A nanobody against an Anaeromicrobium metallo-beta-lactamase domain protein

The starting design is a 126-residue nanobody that sits mainly on loops of a metallo-beta-lactamase domain-containing protein from Anaeromicrobium. All structures and outcomes described here are model predictions, not experimental results.

Target sequence: MKLKRFVVGSLDTNAYVIYDEDSLKGCIIDPGDNGKVISNFIDQKNILLESIILTHCHYDHIGAVEYLRNKYKSKVYIHELDEDGLISSEINRSKYHNKGIEFKGHIRLKEKDIINVGSINMEVIHTPGHTPGSICLYIKKEKIIFTGDTIFDTDIGRMDLPGGSVRDMAYSLDKLDKRLNNDVTIYPGHDISATMEYVRKHNREFLEYKK

Starting nanobody: QVQLQESGGGLVAAGGSLRLSCAASGNDVKFSTMGWYRQAPGKERELVASIVDDGYANYADSVKGRFTISRDNAKNTVYLAMASLKPEDTAVYYCAAIGLKRRPGRRITMSSYDYWGQGTQVTVSS

A model of the two together, with the target as the first chain:
Amino acid sequence: MKLKRFVVGSLDTNAYVIYDEDSLKGCIIDPGDNGKVISNFIDQKNILLESIILTHCHYDHIGAVEYLRNKYKSKVYIHELDEDGLISSEINRSKYHNKGIEFKGHIRLKEKDIINVGSINMEVIHTPGHTPGSICLYIKKEKIIFTGDTIFDTDIGRMDLPGGSVRDMAYSLDKLDKRLNNDVTIYPGHDISATMEYVRKHNREFLEYKK
Amino acid sequence: QVQLQESGGGLVAAGGSLRLSCAASGNDVKFSTMGWYRQAPGKERELVASIVDDGYANYADSVKGRFTISRDNAKNTVYLAMASLKPEDTAVYYCAAIGLKRRPGRRITMSSYDYWGQGTQVTVSS
């Protein structure tokens, strides 16, 4: 498996391209912006971009979906509890940032769904709190998890935007604490990656909020 | 250097109304979040309301339905319209703000606020 991170847009969103080296089947997680730069890499590597997978509906994670889907005919995945954010620039907050992002034609995800990228198996873990439909994408074999805006190296996601919930976040953090061994590496929606060992040592909110 | 200045405090009878204003002066700094905190005598400072730069607001349960926060991004000013005031609302009210350089997506706490005003007294007489 290969992983390429792009830091995109005005909020420095992490867009992750993942592909199977043998089949060249690939996906992208949270293509927030810079569709052309991302597509140049995809074309250079001859990646078959089959899937666009959204950790949640906020505008800074979805801004290049239309560009990439139109170019590669990729399927777009989002959790069912965030799907309305794709058709509403108000819900995804793009309206208030002069962007107006709205589109249709997605596939719904639920807890425990598996997305296959060649031989790569990604498990959907529903982790509401930042948004109602926030998910993590767990690749157990590779010991990595894409956490969107749920957990970071030293903080948890904000819950003060529409649909945010302190109660849901607490249950989601408890779920993650029970699922993830210390050797699993988180790849968040912003900023640097960290091991779960580092998170358990340095992310006091993760420790204090989980229940 | 950024300075926040509150105004509009004072003495008001129970059931009355007040409107607080807070204007930023100094360097041309933009804010992601602005808010109002209050501190009653002998109590901890507590969140009253906050508002993000896109206009979405949060309220403490004790003020929901009575207080309205708003902001004017062009003037770097935040407002708190207070209605149906109770003696329990008596406190020093502080304006606070978070600069745009704060890392995206992360939880906001009282320690996240970069700038604080000097406070304005609100006294609600019974």

Residues are numbered sequentially along each chain, not by an antibody scheme. The binder's CDR3 runs along the target's Phe152 to Met159 and reaches Leu11, His190 and a helix bearing Glu205 and Tyr209. CDR2 meets the target's Arg93, Tyr96 and Asp160 to Pro162. Each mutant carries one binder mutation and is compared with its parent, the best design so far.

For R107Q, in CDR3, predicted binding is about unchanged. Arg107 forms a salt bridge with the target's Glu205 and a hydrogen bond with Tyr209. Glutamine gives up both, but keeps the backbone bond to Ile156, still lies against Ile156, Met159 and Glu205, and bonds to the Met159 backbone. Positive charge seems dispensable here.

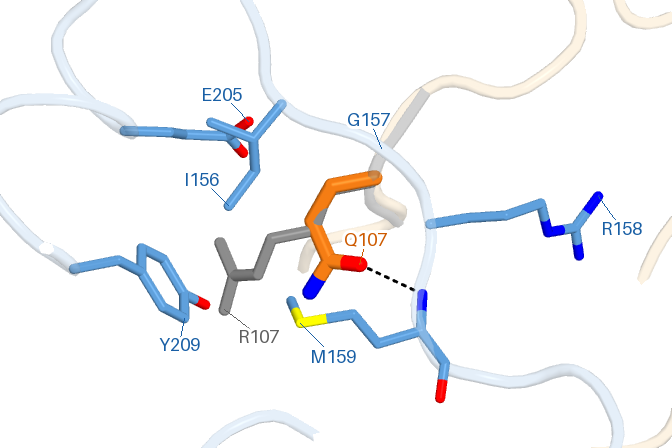
R107Q near target Ile156, Met159, Glu205 and Tyr209, with the old side chain gray, the new one orange and target residues blue. Here and below, any dashes link polar atoms that lie close in one sampled model; only those that persist from model to model count as bonds in the text.

G105L appears highly detrimental to predicted binding. Gly105, in CDR3, makes a backbone hydrogen bond with the target's Arg158. The leucine mutant cannot be placed reliably on the target, perhaps because a bulky side chain has no room at this close approach.

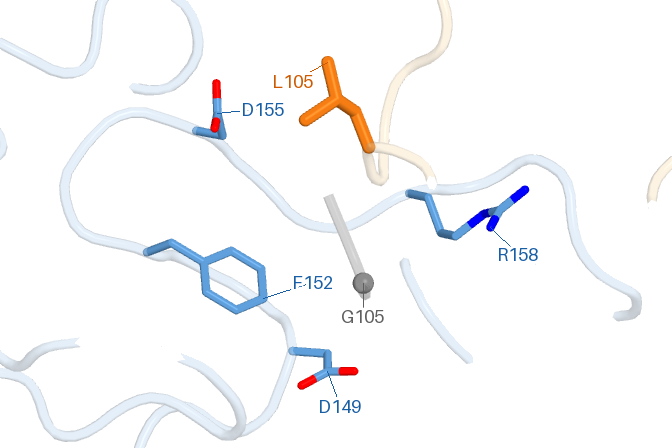
G105L laid onto the parent's pose, with target Asp149, Phe152, Asp155 and Arg158.

With P104V, the predicted outcome is a large gain of affinity. Like proline, valine at this CDR3 position rests against the target's Leu11 and His190, while the binder's Lys101 gains a salt bridge to target Asp12. Removing the proline ring may let the loop settle more favorably while preserving a hydrophobic contact. This mutant becomes the parent.

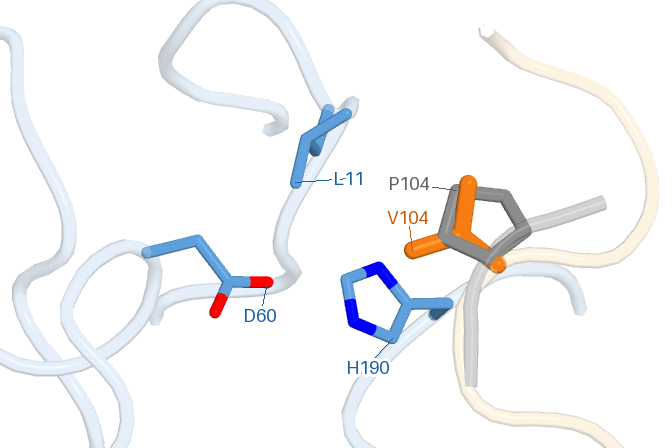
P104V beside target Leu11, Asp60 and His190.

For T33R, in CDR1, predicted binding is greatly weakened. Thr33 only grazes the target's Arg158, and the mutant has no dependable pose. A long, positive side chain beside another arginine could cause both crowding and repulsion.

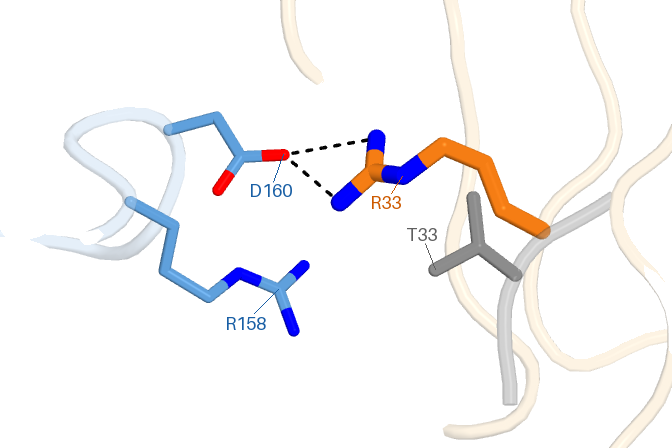
T33R near target Arg158 and Asp160.

R106L appears very damaging to modelled binding. Arg106, in CDR3, lies against the target's Phe152 and forms salt bridges with Asp153, Asp155 and Asp191. Leucine offers no charge to this acidic cluster, which probably explains why no convincing complex emerges.

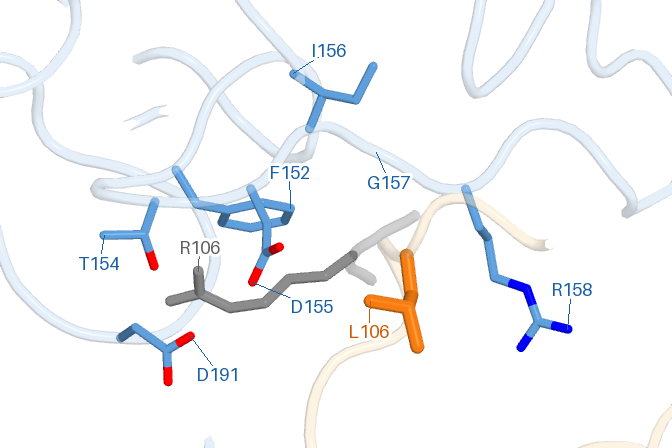
R106L with target Phe152, Asp155, Asp191 and neighboring residues.

With R103H, essentially no change in affinity is predicted. Histidine trades this CDR3 arginine's salt bridge with target Asp155 for a glancing contact. The bridge seems to add little, possibly because the binder's Arg106 already pairs with that aspartate. The parent stays.

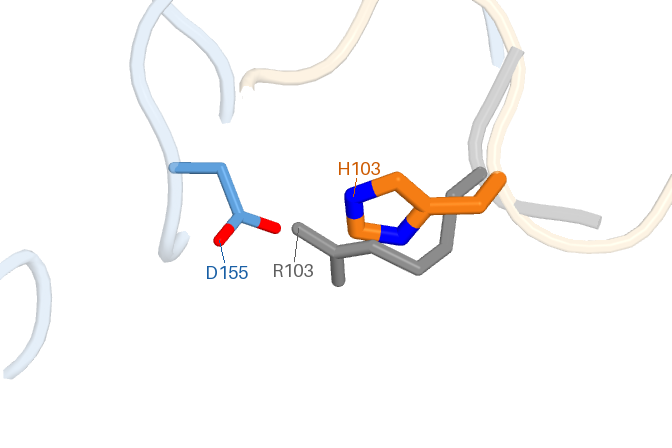
R103H beside target Asp155.

For R107H, predicted binding is improved. Histidine keeps the backbone bond to the target's Ile156 and the contacts with Ile156, Met159, Glu205 and Tyr209. A hydrogen bond replaces the Glu205 salt bridge, the bond to Tyr209 goes, and the binder's Arg106 gains one to target Thr154. A compact ring may suit this partly hydrophobic site better than a flexible chain. The mutation is carried forward.

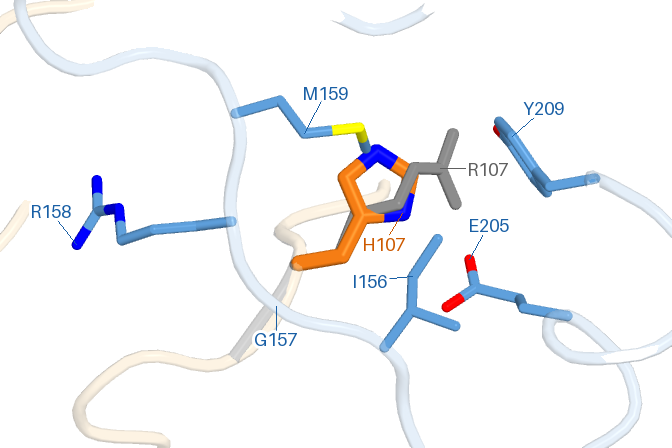
R107H among target Ile156, Met159, Glu205 and Tyr209.

G105V appears detrimental to predicted binding. Valine retains the backbone bond to the target's Arg158 and touches His190, but other contacts shift. The binder's Arg103 moves from target Asp155 to Leu11 and Asp12, Lys101 loses its bridge to Asp12, and Val104 gains a backbone bond to Arg158. The loop seems to accommodate the side chain only by rearranging.

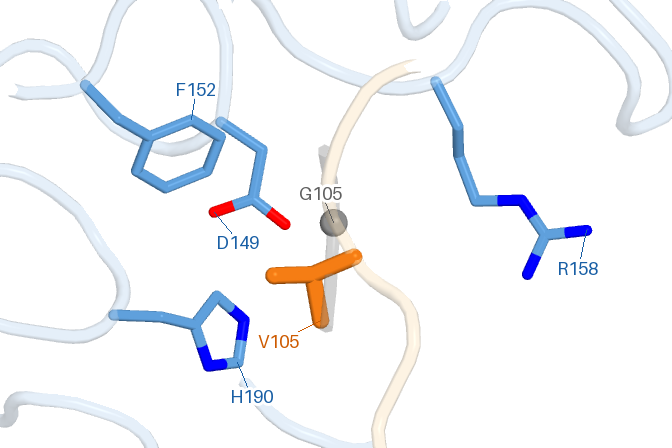
G105V near target Asp149, Phe152, Arg158 and His190.

With the reversion V104P, the predicted outcome is a loss of affinity. Proline still meets the target's Leu11 and His190, but the salt bridge between binder Lys101 and target Asp12 disappears, suggesting that position 104 acts partly through the surrounding loop.

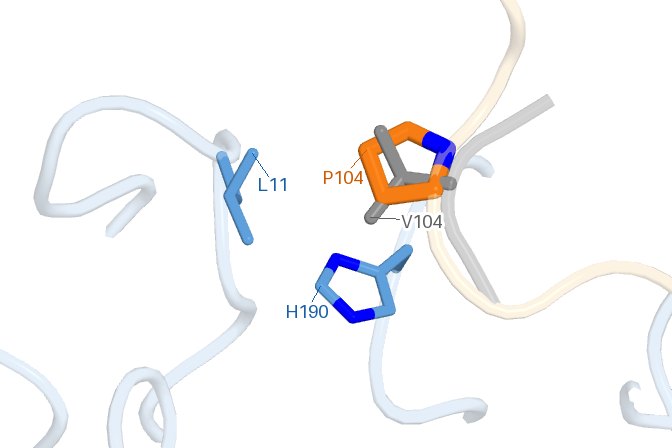
V104P beside target Leu11 and His190.

For G105D, predicted binding is much weaker. Aspartate keeps the backbone bond to the target's Arg158, presses against His130 and hydrogen-bonds to His190, but brings its negative charge close to Asp60 and Asp149. The binder's Arg106 also loses target Thr154, and Ile108 loses Arg158. Repulsion probably compounds the cost of adding a side chain here.

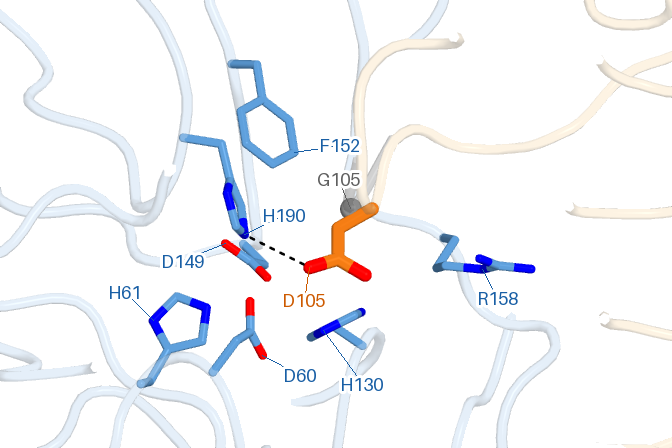
G105D among target Asp60, His130, Asp149, Arg158 and His190.

S32G appears beneficial to predicted binding. Neither serine nor glycine at this CDR1 position makes lasting contact with the target, yet the binder's Thr33 now hydrogen-bonds to target Arg158, and Leu100 reaches target Leu11. The effect seems indirect, perhaps arising from added backbone freedom. This mutant becomes the parent.

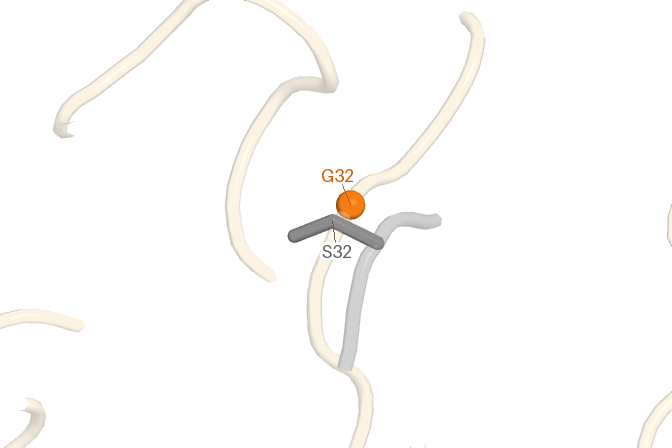
S32G, with no target residue close enough to be drawn.

With Y56M, in CDR2, a loss of affinity is predicted. Methionine keeps tyrosine's contacts with the target's Leu161 and Pro162 and adds Asp160, so the contacts do not explain the decline. A flat, rigid ring may simply cover this hydrophobic patch better.

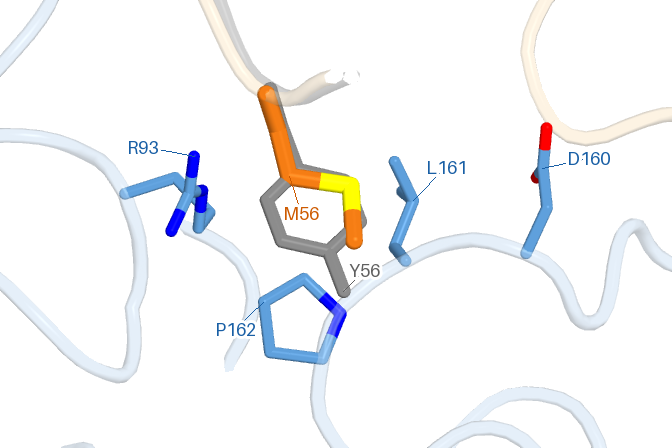
Y56M near target Arg93, Asp160, Leu161 and Pro162.

For D54N, also in CDR2, predicted binding is sharply weakened. Asparagine is nearly the same shape as aspartate and still lies against the target's Tyr96 and His97, but the salt bridge with Arg93 is gone. The comparison points to the negative charge as the important feature.

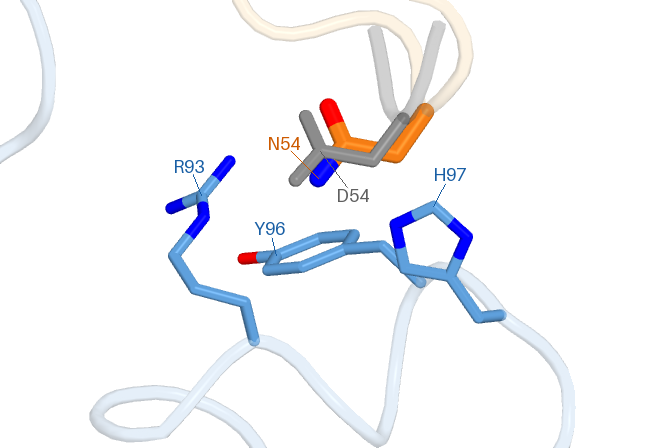
D54N beside target Arg93, Tyr96 and His97.

H107G appears strongly detrimental to computed binding. Glycine removes the ring that lies against the target's Ile156, Met159, Glu205 and Tyr209, and the mutant's placement becomes uncertain. Since arginine, glutamine and histidine are all accommodated, the site seems to need filling more than it needs charge.

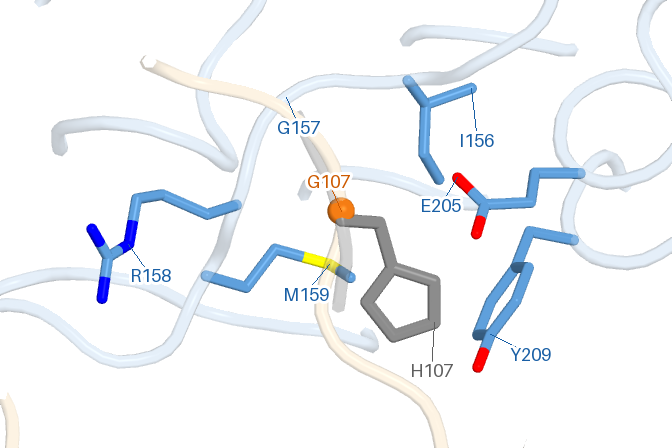
H107G with target Ile156, Met159, Glu205 and Tyr209.

With D54H, the predicted outcome is a large loss of affinity. Histidine hydrogen-bonds to the target's Arg93 and stays against Tyr96, but loses His97, while the binder's Leu100 leaves target Leu11. As with asparagine, a polar side chain seems a poor substitute for the charge pair.

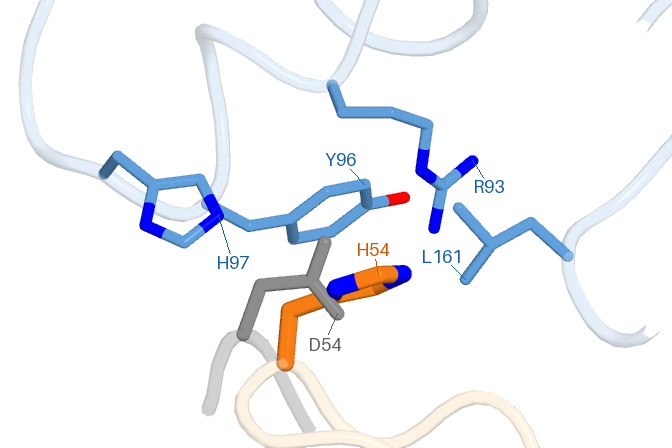
D54H near target Arg93, Tyr96, His97 and Leu161.

For R106Y, predicted binding is severely weakened, and no trustworthy pose is found. Tyrosine is large and can donate a hydrogen bond, but cannot reproduce arginine's salt bridges with the target's Asp153, Asp155 and Asp191. Bulk is apparently not enough.

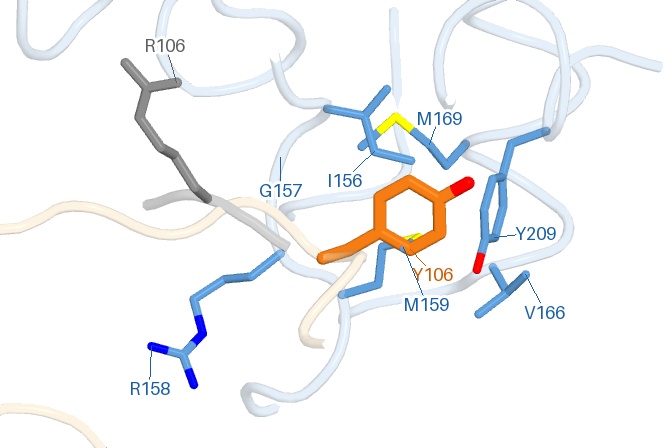
R106Y laid onto the parent's pose, with target Ile156 to Met159, Val166, Met169 and Tyr209.

V104P, now in the parent carrying Gly32, appears detrimental to predicted binding. Proline preserves the contacts with the target's Leu11 and His190, but the binder's Leu100 loses Leu11 and Lys101 no longer nestles against target Asp12. Binder Tyr56 gains a contact with target Asp160. Proline again seems to disturb its neighbors in the loop.

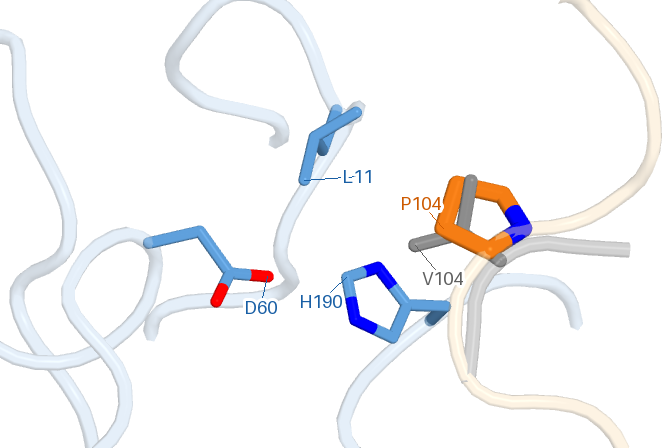
V104P in the Gly32 parent, beside target Leu11, Asp60 and His190.

With R106G, a steep loss of affinity is predicted. Glycine gives up arginine's salt bridges and instead makes backbone bonds to the target's Ile156 and Glu205. The binder's Arg103 moves to target Phe152 and Asp191, while Leu100 and Lys101 lose target Leu11 and Asp12. The loop appears to shift, and another arginine at the acidic cluster does not make up the loss.

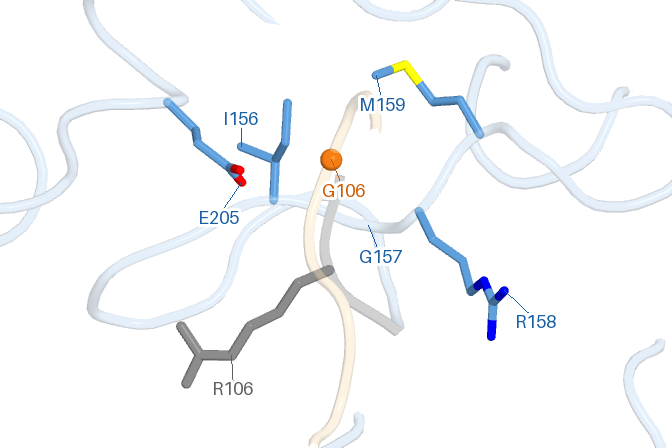
R106G with the parent laid onto the mutant's pose, showing target Ile156 to Met159 and Glu205.

The best design combines S32G, P104V and R107H. Its predicted binding is far better than that of the starting nanobody, and its interface is modelled with confidence.

Final nanobody: QVQLQESGGGLVAAGGSLRLSCAASGNDVKFGTMGWYRQAPGKERELVASIVDDGYANYADSVKGRFTISRDNAKNTVYLAMASLKPEDTAVYYCAAIGLKRRVGRHITMSSYDYWGQGTQVTVSS

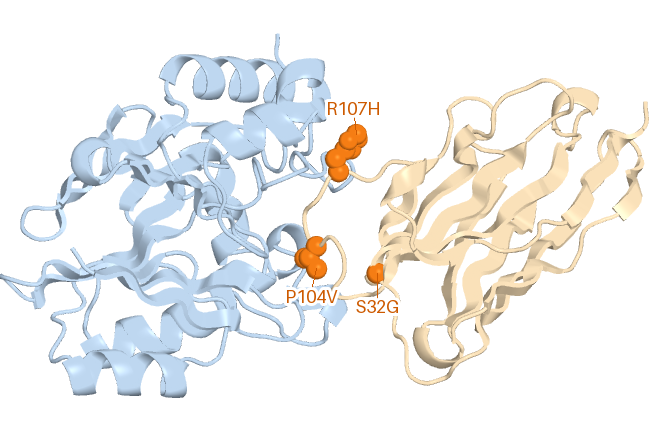
The final complex, with the target pale blue, the binder pale orange and the side chains that differ from the start as orange spheres.

The predictions favor a binder that complements charge at two sites: Arg106 against the target's Asp153, Asp155 and Asp191, and Asp54 against Arg93. Between its larger neighbors, CDR3 does best with glycine at 105, its backbone bonded to target Arg158. Position 107 needs a side chain to fill the site formed by target Ile156, Met159, Glu205 and Tyr209, with histidine the best of those tried. Valine at 104 suits target Leu11 and His190, tyrosine at 56 suits Leu161 and Pro162, and glycine at 32 seems to help nearby residues reach the target. Position 103 tolerates histidine in place of arginine. The predictions argue against removing the charge at 54 or 106, adding a side chain at 105, stripping the one at 107, or placing proline at 104, methionine at 56 or arginine at 33.